# Substitutions in an antibody Fv against a YARHG domain-containing protein

A loop tyrosine, ringed by heavy-chain side chains, is the landmark of this site on a YARHG domain-containing protein from Leptotrichia. The binder is an antibody Fv. All structures here are models, and every gain, loss or tie in binding comes from computation rather than measurement.

Target sequence, possibly one domain of the protein: MNENSSSTTVNGSNDFNSNLDLNDLHKLINEVNSGDDSSLSNYIKADLRILRNMVFAEKGFRIQKAGLKEYFEQKSWYNPYIDNQNDISLNIKEKRFLKAVQKYEEN

Starting Fv: VH: QVQLVQSGGGVVQPGRSLKLSCLASGYDFTKYSMNWVKQRPGRGLEWIGRIKPETGKIHYNQDFKDRFTISRDKSKNTLYLQMNSLRPEDTAVYYCARTYPHAPYDWGQGTLVTVSS VL: DIQMTQSPSTLSASVGDRVTITCKASENVYKFFSWYQQKPGKAPKLLIYGADNLQTGVPSRFSGSGSGTDFTLTISSLQPDDFATYYCGQLYGIVVTFGQGTKVEVK

Predicted complex (target, then binder):
């Protein structure tokens, strides 16, 4: 789940941006699982990357990639304890969400 | 085995200072947030703050930030609580605790601080 | 700060009773929520983490449920070792907060 991207070069925007947090993630998970993933097209790839990793960060996975590590470390709820991604258990809604995000992140 | 061994408590006069220690062993000290928690006699639990030992980043309960300072020494695997300008209402048992898996989980034995003339 | 409100403050019960303690958060804490047991002169002991995960070594008569703002600790059949004070706590907010406690005492 490691990323190497810079948002500072896009149209004068320096937004690796956002205050994306758990309310945003859970709203999007619910939308995708209701059959509508179209709002994901409104997010730049850097934000989709944050959302994808937030699924794991919420479950206690220790994010190591520079940039993402610092992003999640500022979140009060982020207290990781799992070092191996294979130890993360995802439910069906989370799996569907991750697949949808990957679709928009790769396109 | 995770162990948190506390020291540094005692009886002090109002207005004085005291530094509590919490020695951690049995795990990688740098990988887990550490907490201080206060419990006055017959009262509930009151969180003082949390430090990430790798970075030294601290979040405080605003009620304590002016008088209490959390720190750590990574080379000694030790967490500290510096308490200044002590008042009688600071009389309490103080616990250190390691965060795992989303809460203070491993607790030290507690250190009694008594502030009285 | 996120306020945590426990009910009841004191509960009288007999061995064998089903005991239910509730905790309400003033804001959504998702599942960043835990239950603790404390006996006099002892440090708190974690019972339930992530709202509904039983900590290793805790008897299966303890269970937790809830997410968001409303949480419940249940002891299915109270045992003599269970007379204690119980606290809820949340770690979602910047400031960690605990409920005021529920003392479970002999009827």
């Amino acid at each position: 789940m490691n990323e190497n991207s810079s948002s500072t070069t896009v149209n004068g925007s320096n937004d690796f941006n956002s205050n994306l947090d758990l309310n945003d993630l859970h709203k999007l998970i619910n939308e995708v699982n209701s059959g509508d993933d179209s709002s994901l097209s409104n997010y730049i790839k850097a934000d989709l990357r944050i959302l994808r990793n937030m699924v794991f960060a919420e479950k206690g996975f220790r994010i190591q990639k520079a940039g993402l590590k610092e992003y999640f470390e500022q979140k009060s709820w982020y207290n990781p304890y799992i070092d191996n991604q294979n130890d993360i258990s995802l439910n069906i809604k989370e799996k569907r969400f991750l697949k949808a995000v990957q679709k928009y992140e790769e396109n | 085995q995770v162990q948190l061994v506390q020291s540094g408590g005692g009886v002090v006069q109002p207005g004085r200072s005291l530094k509590l220690s919490c020695l951690a062993s049995g795990y990688d000290f740098t990988k887990y947030s550490m907490n201080w928690v206060k419990q006055r006699p017959g009262r509930g639990l009151e969180w003082i703050g949390r430090i990430k030992p790798e970075t030294g980043k601290i979040h405080y309960n605003q009620d304590f930030k002016d008088r209490f300072t959390i720190s750590r020494d990574k080379s000694k695997n030790t967490l500290y609580l510096q308490m200044n300008s002590l008042r009688p209402e600071d009389t309490a048992v103080y616990y250190c605790a390691r965060t795992y898996p989303h809460a203070p989980y491993d607790w030290g034995q507690g250190t009694l601080v008594t502030v009285s003339s | 700060d996120i306020q945590m409100t426990q009910s009841p403050s004191t509960l009288s019960a007999s061995v064998g009773d089903r005991v239910t303690i509730t905790c309400k958060a003033s804001e959504n804490v998702y599942k960043f929520f835990s239950w603790y047991q404390q006996k006099p002169g002892k440090a708190p002991k974690l019972l339930i983490y992530g709202a509904d995960n039983l900590q290793t070594g805790v008897p299966s008569r303890f269970s937790g449920s809830g997410s968001g703002t409303d949480f419940t600790l249940t002891i299915s059949s109270l045992q003599p070792d269970d007379f204690a004070t119980y606290y809820c706590g949340q770690l979602y907010g910047i400031v960690v907060t605990f409920g005021q406690g529920t003392k479970v005492e002999v009827k």

Numbering runs sequentially along each chain and follows no antibody scheme. The landmark is target Tyr81, met at the start by heavy Tyr32, Tyr100, Pro101 and His102. The light chain covers target Leu22, His26, Glu58, Ser76 and Trp77. Each mutant is built on the running best and compared with it.

## 1. Light Y30S

Light Y30S sends computed binding sharply down. In CDR-L1, Tyr30 rests against target Leu22 and His26 and hydrogen-bonds to the backbone of Asn23, all helical residues. The mutant cannot be placed reliably, but serine is probably too short to supply either the ring's packing or its distant hydroxyl. The starting design stays.

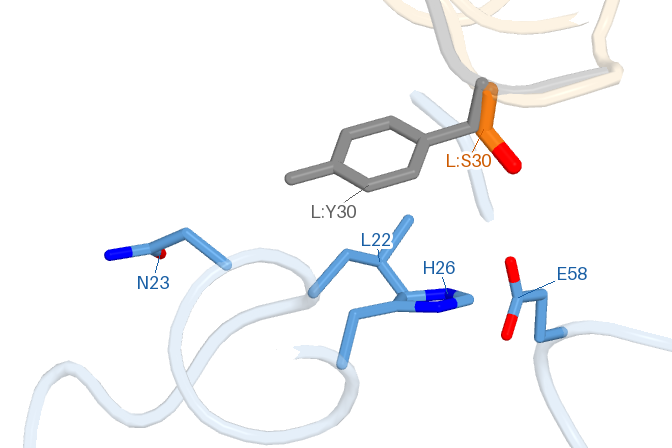
Light Y30S is overlaid on the earlier pose, with the old side chain gray, the new one orange and target Leu22, Asn23, His26 and Glu58 blue. Each close-up shows one of several predicted models, with close polar atoms joined by dashes; some don't hold up in repeat predictions, and the text doesn't count them.

## 2. Heavy S33D, light Y30D and G93S

With heavy S33D, light Y30D and light G93S, the Fv is expected to be a much weaker binder. Beforehand, heavy Ser33 hydrogen-bonds to target Asn79, and the backbone of light Gly93 to target Ser76. The new contacts are uncertain. Trading the light Tyr30 ring for a charge beside target Leu22 is a plausible cost, though the other substitutions may share the blame.

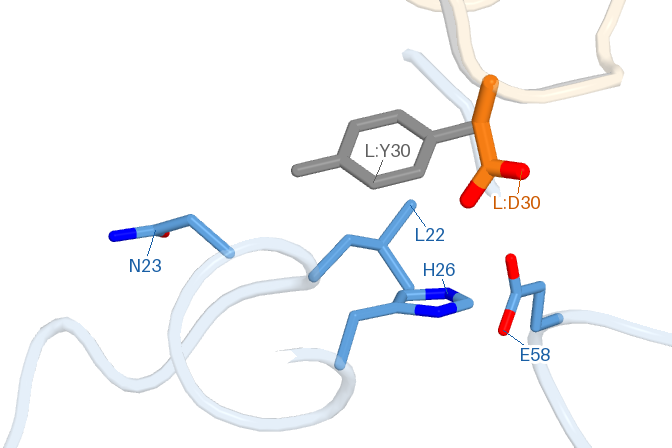
Light Y30D is laid onto the earlier pose beside target Leu22, Asn23, His26 and Glu58.

## 3. Light Y92W

Light Y92W is expected to hurt badly. Tyr92, in CDR-L3, lies against target Leu22 and Trp77 while its backbone bonds to target Ser76. Tryptophan is also aromatic, yet no dependable pose emerges. Its larger ring system may not fit the space that tyrosine fills.

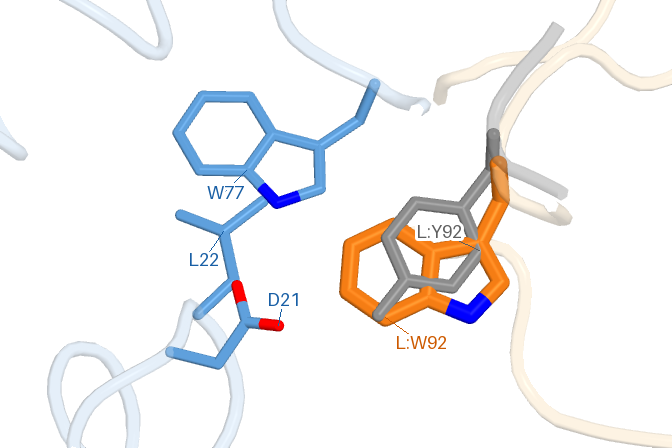
Light Y92W appears with target Asp21, Leu22 and Trp77.

## 4. Heavy Y100N

Heavy Y100N leaves computed binding about level. The CDR-H3 tyrosine leans on target Tyr81, and asparagine keeps that contact while also reaching target Asn79. An aromatic ring therefore seems dispensable here. With no clear gain, the running best retains heavy Tyr100.

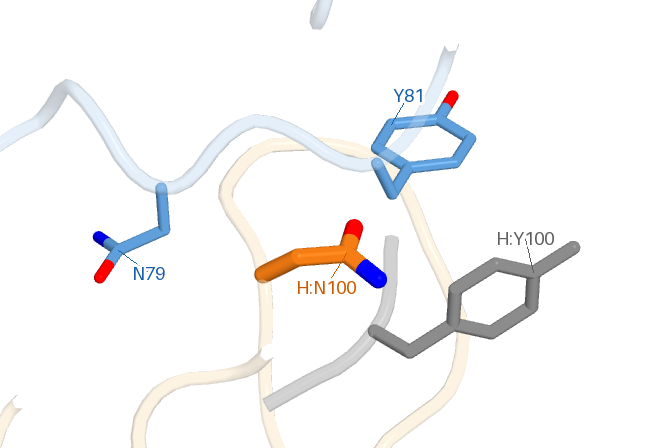
Heavy Y100N is shown beside target Asn79 and Tyr81.

## 5. Light G93V

The light G93V mutant is predicted to bind far worse. Gly93 holds target Ser76 through a backbone hydrogen bond, and the valine's contacts are unresolved. A branched side chain could crowd the target loop or disfavor a CDR-L3 backbone shape that glycine adopts easily.

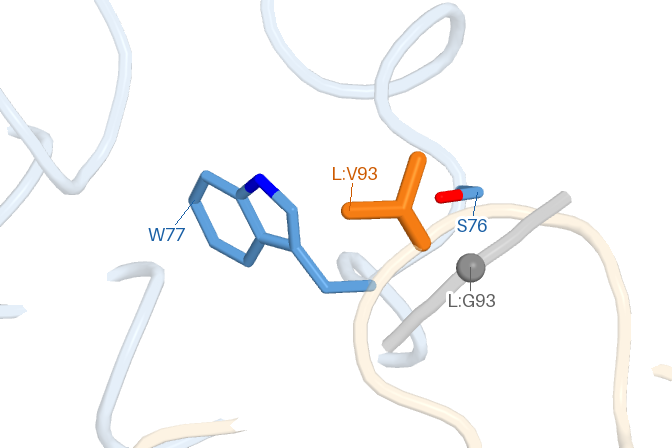
Light G93V is superimposed on the earlier pose near target Ser76 and Trp77.

## 6. Heavy E54Y and T99N, light L91G

Combining heavy E54Y, heavy T99N and light L91G brings computed binding down. In the running best, heavy Glu54 of CDR-H2 forms a salt bridge with target Lys69, heavy Thr99 sits against target Asn79, and light Leu91 grazes the same target loop. Tyrosine cannot keep the charge pair, and glycine may loosen CDR-L3. Without a trustworthy pose, the cause stays open.

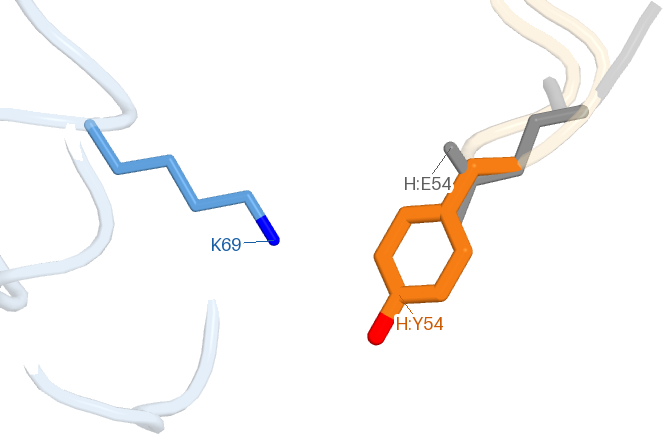
Heavy E54Y is drawn with target Lys69.

## 7. Light I94K

Light I94K is expected to help. Isoleucine at this CDR-L3 position packs against target Ser76, whereas lysine only brushes it, so the contacts do not explain the gain. A charged side chain may simply suit a partly exposed position. Light Lys94 is carried forward in the new running best.

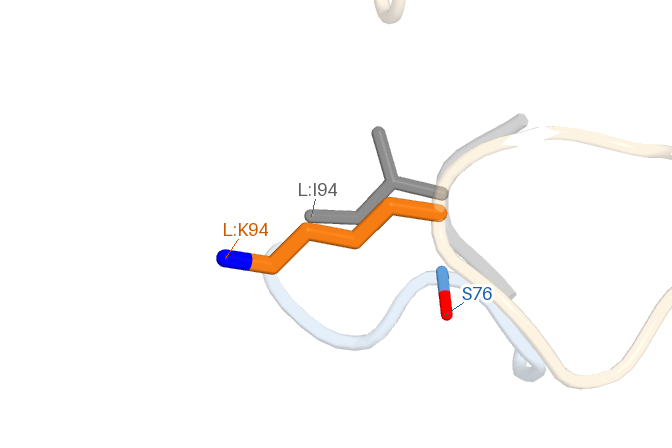
Light I94K is shown next to target Ser76.

## 8. Heavy H102S, light Y30S and F32K

Heavy H102S with light Y30S and F32K is predicted to bind much worse. Heavy His102 had contacted target Tyr81, and light Phe32 had covered target Leu22, Glu58 and Trp77. The mutant loses rings on both chains and has no well-defined placement. Light Y30S is damaging alone, so this says little about the other two substitutions.

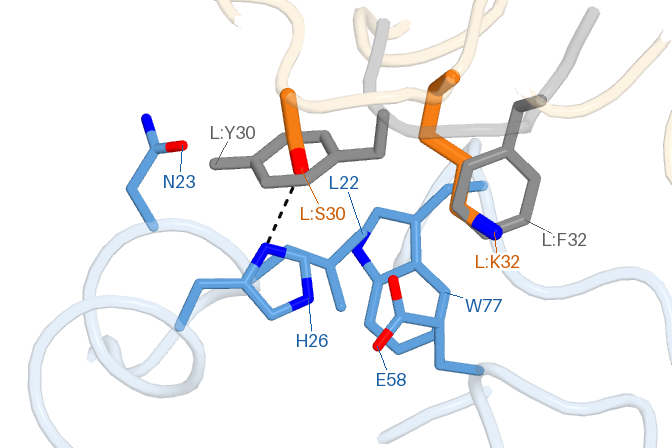
Light F32K and Y30S appear with target Leu22, Asn23, His26, Glu58 and Trp77.

## 9. Heavy K31Y, light F32Y and L91S

After heavy K31Y, light F32Y and light L91S, computed binding goes steeply down. Heavy Lys31, in CDR-H1, makes a salt bridge to target Asp83. It also lies along target Arg62, despite their like charges, and bonds to it through its own backbone. Tyrosine forfeits the salt bridge, and the added hydroxyl at light 32 may be hard to accommodate. Both ideas are tentative, since the mutant's pose is uncertain.

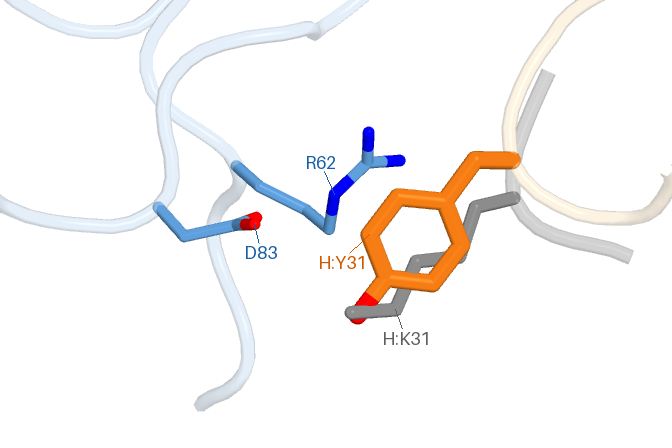
Heavy K31Y is pictured with target Arg62 and Asp83.

## 10. Heavy S33K and P101A, light F32R

The mutant carrying heavy S33K, heavy P101A and light F32R is expected to be a stronger binder. Heavy Lys33 keeps serine's hydrogen bond to target Asn79 and adds one to the backbone of target Tyr78. Heavy Ala101 still meets target Tyr81. Light Arg32 gives up target Leu22 but stays against Trp77 and bonds to the backbones of Glu58 and Trp77.

Elsewhere, hydrogen bonds are lost from heavy Arg50 and light Gly93 to target Ser76, and from heavy Lys52 to target Tyr78. Long donors reaching backbone carbonyls may outweigh those losses, though no substitution is isolated. All three enter the running best.

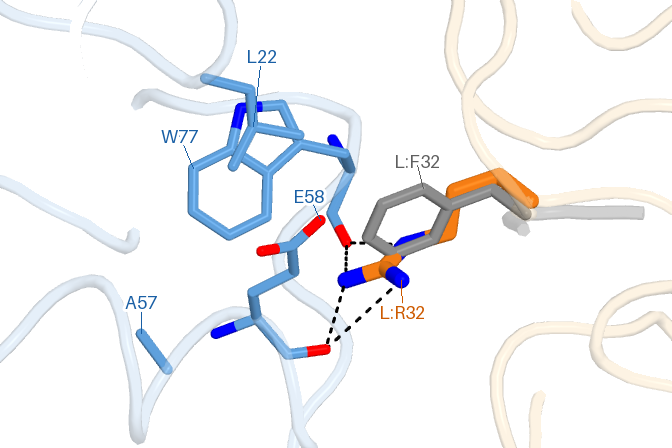
Light F32R is shown among target Leu22, Ala57, Glu58 and Trp77.

## 11. Heavy T99D, Y100D and A101V

Together, heavy T99D, Y100D and A101V are expected to hurt severely. This stretch of CDR-H3 rests on target Asn79 and Tyr81, and its new arrangement cannot be established. Adjacent carboxylates would be costly to bury against those neutral residues, and valine may add unwelcome bulk.

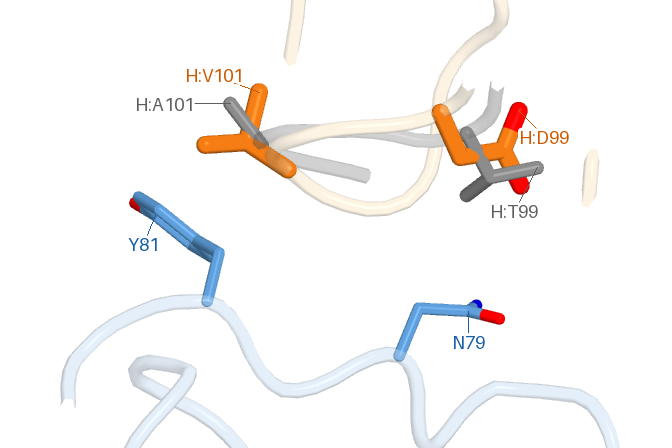
Heavy A101V and T99D are overlaid on the earlier pose by target Asn79 and Tyr81.

## 12. Heavy K31Q and A101L, light Y92T

Heavy K31Q, heavy A101L and light Y92T drive computed binding far down. No reliable complex results, so the explanation rests on the old contacts. Glutamine lacks the charge that pairs with target Asp83, threonine lacks the ring that covers target Leu22 and Trp77, and leucine may crowd target Tyr81. Any of these could contribute.

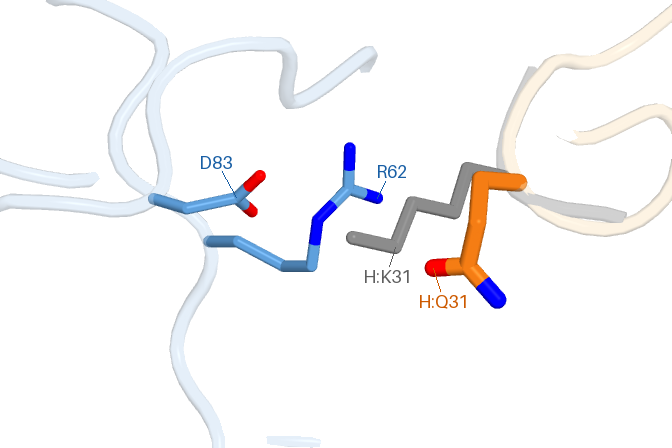
Heavy K31Q is placed on the earlier pose with target Arg62 and Asp83.

## 13. Heavy A101G, light R32F and D52S

With heavy A101G, light R32F and light D52S, the Fv is predicted to bind better. The restored light Phe32 exchanges arginine's hydrogen bonds for packing across target Leu22, Glu58 and Trp77. Heavy Gly101 only skims target Tyr81, but neighboring heavy His102 gains a hydrogen bond to the backbone of target Glu58, perhaps because glycine lets CDR-H3 settle differently.

Light 52, in CDR-L2, has no persistent target contact as either residue. Heavy Glu54 loses both its salt bridge to target Lys69 and a like-charge approach to target Glu73. The gain belongs to the combination, which becomes the running best.

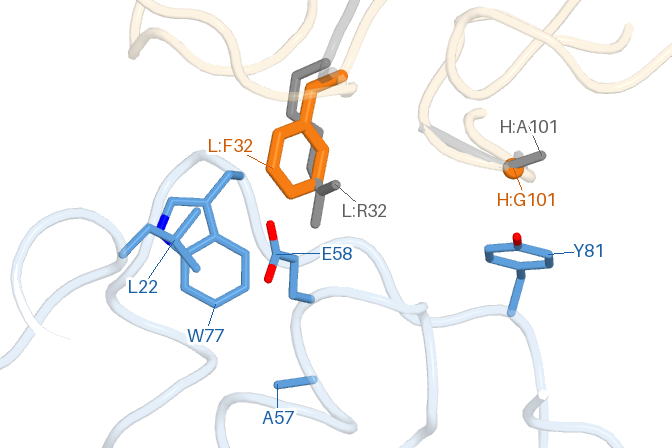
Light R32F and heavy A101G appear with target Leu22, Ala57, Glu58, Trp77 and Tyr81.

## 14. Heavy Y100R, light L91F and K94M

Heavy Y100R plus light L91F and K94M is expected to be a far weaker binder. Local contacts change little: heavy Arg100 still lies on target Tyr81, and both light positions remain marginal. Farther off, heavy Gly101 gains a backbone hydrogen bond with target Asn79, but heavy Lys31 loses its salt bridge to target Asp83 and heavy His102 its bond to target Glu58. The damage may thus come from a shift across the interface.

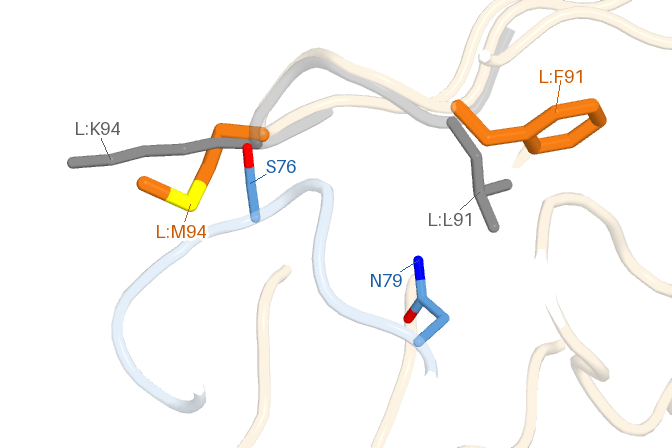
Light L91F and K94M are drawn near target Ser76 and Asn79.

## 15. Heavy E54R, light F32W and G93V

For heavy E54R, light F32W and light G93V, computed binding goes down by a wide margin. Heavy Glu54 and light Gly93 now make only faint contact, with target Lys69 and Ser76 respectively, and the mutant's contacts are unknown. Light G93V, harmful alone in mutant 5, may be enough to explain this. Tryptophan could also overfill the space beside target Leu22 and Trp77.

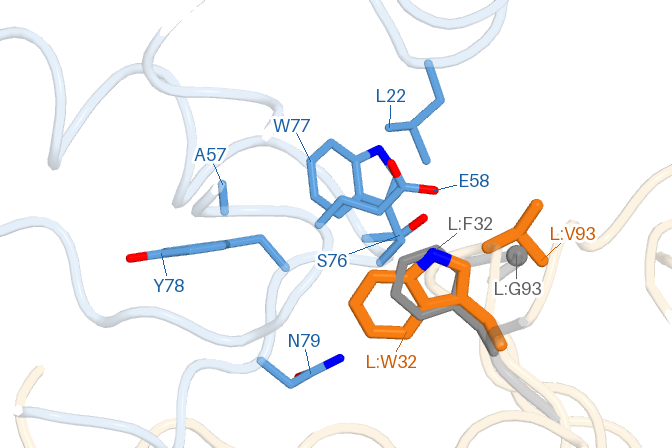
Light F32W and G93V are laid onto the earlier pose among target Leu22, Glu58, Ser76, Trp77 and their neighbors.

## 16. Heavy Y100N and G101L, light G93Q

Heavy Y100N, heavy G101L and light G93Q give a mutant predicted to bind much worse. Its pose is unsettled. Since heavy Y100N is neutral in the starting design, suspicion falls on replacing the glycines, which sit close to target Tyr81 and Ser76 and may have little room for side chains.

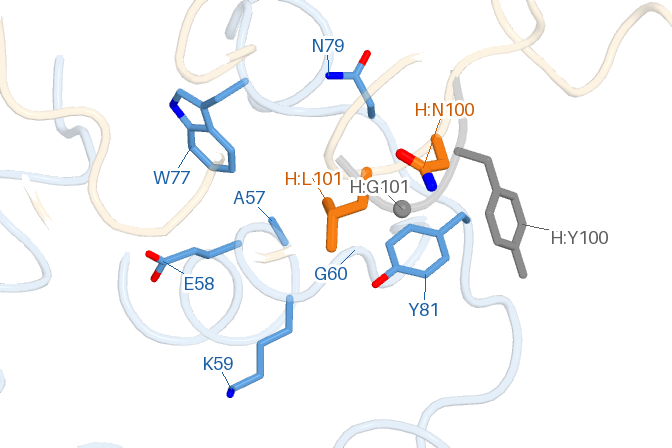
Heavy G101L and Y100N are superimposed on the earlier pose near target Glu58, Trp77, Asn79 and Tyr81.

## 17. Heavy G101E, light Y30V and F32L

The set of heavy G101E, light Y30V and light F32L is expected to hurt greatly. The model offers no firm placement. Smaller aliphatic side chains probably cannot replace the CDR-L1 rings over target Leu22, His26 and Trp77, and glutamate brings bulk and charge beside target Tyr81. The running best is unchanged.

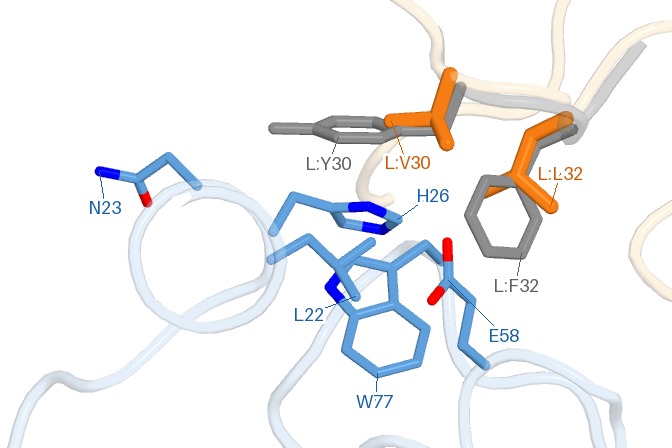
Light F32L and Y30V are overlaid on the earlier pose with target Leu22, Asn23, His26, Glu58 and Trp77.

## The resulting design

Mutant 13 is the overall best and is predicted to bind far better than the start, with a confidently modelled interface. It carries heavy S33K and P101G and light D52S and I94K.

Final Fv: VH: QVQLVQSGGGVVQPGRSLKLSCLASGYDFTKYKMNWVKQRPGRGLEWIGRIKPETGKIHYNQDFKDRFTISRDKSKNTLYLQMNSLRPEDTAVYYCARTYGHAPYDWGQGTLVTVSS VL: DIQMTQSPSTLSASVGDRVTITCKASENVYKFFSWYQQKPGKAPKLLIYGASNLQTGVPSRFSGSGSGTDFTLTISSLQPDDFATYYCGQLYGKVVTFGQGTKVEVK

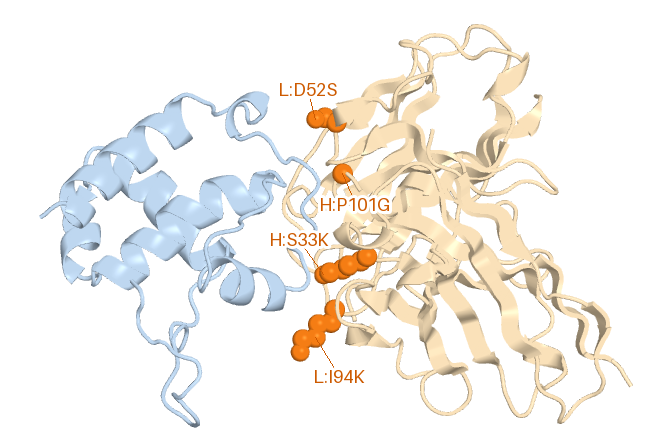
The whole final complex shows the target in pale blue and the binder in pale orange, with side chains that differ from the start as orange spheres.

## What this target wants from a binder

On the light chain, the predictions favor Tyr30, Phe32 and Tyr92 over the patch around target Leu22 and Trp77, with glycine at 93. Single substitutions give the firmest warnings: avoid serine at light 30, tryptophan at 92 and valine at 93. Light 32 has some latitude, since arginine appears there in an improved combination. Lysine is preferred to isoleucine at light 94, for reasons the contacts leave unclear.

On the heavy chain, the models favor Lys31 and Lys52 opposite target Asp83 and Glu73, and a long hydrogen-bond donor at 33 for target Tyr78 and Asn79. Heavy Thr99 rests on target Asn79, while heavy Tyr32, Tyr100 and His102 surround target Tyr81, with asparagine tolerated at heavy 100. Glycine or alanine at heavy 101 accompanies predicted gains, whereas valine, leucine or glutamate there, or an acidic pair at heavy 99 and 100, accompanies large losses. These heavy-chain preferences rest mostly on modelled contacts and combined substitutions, so they are less certain.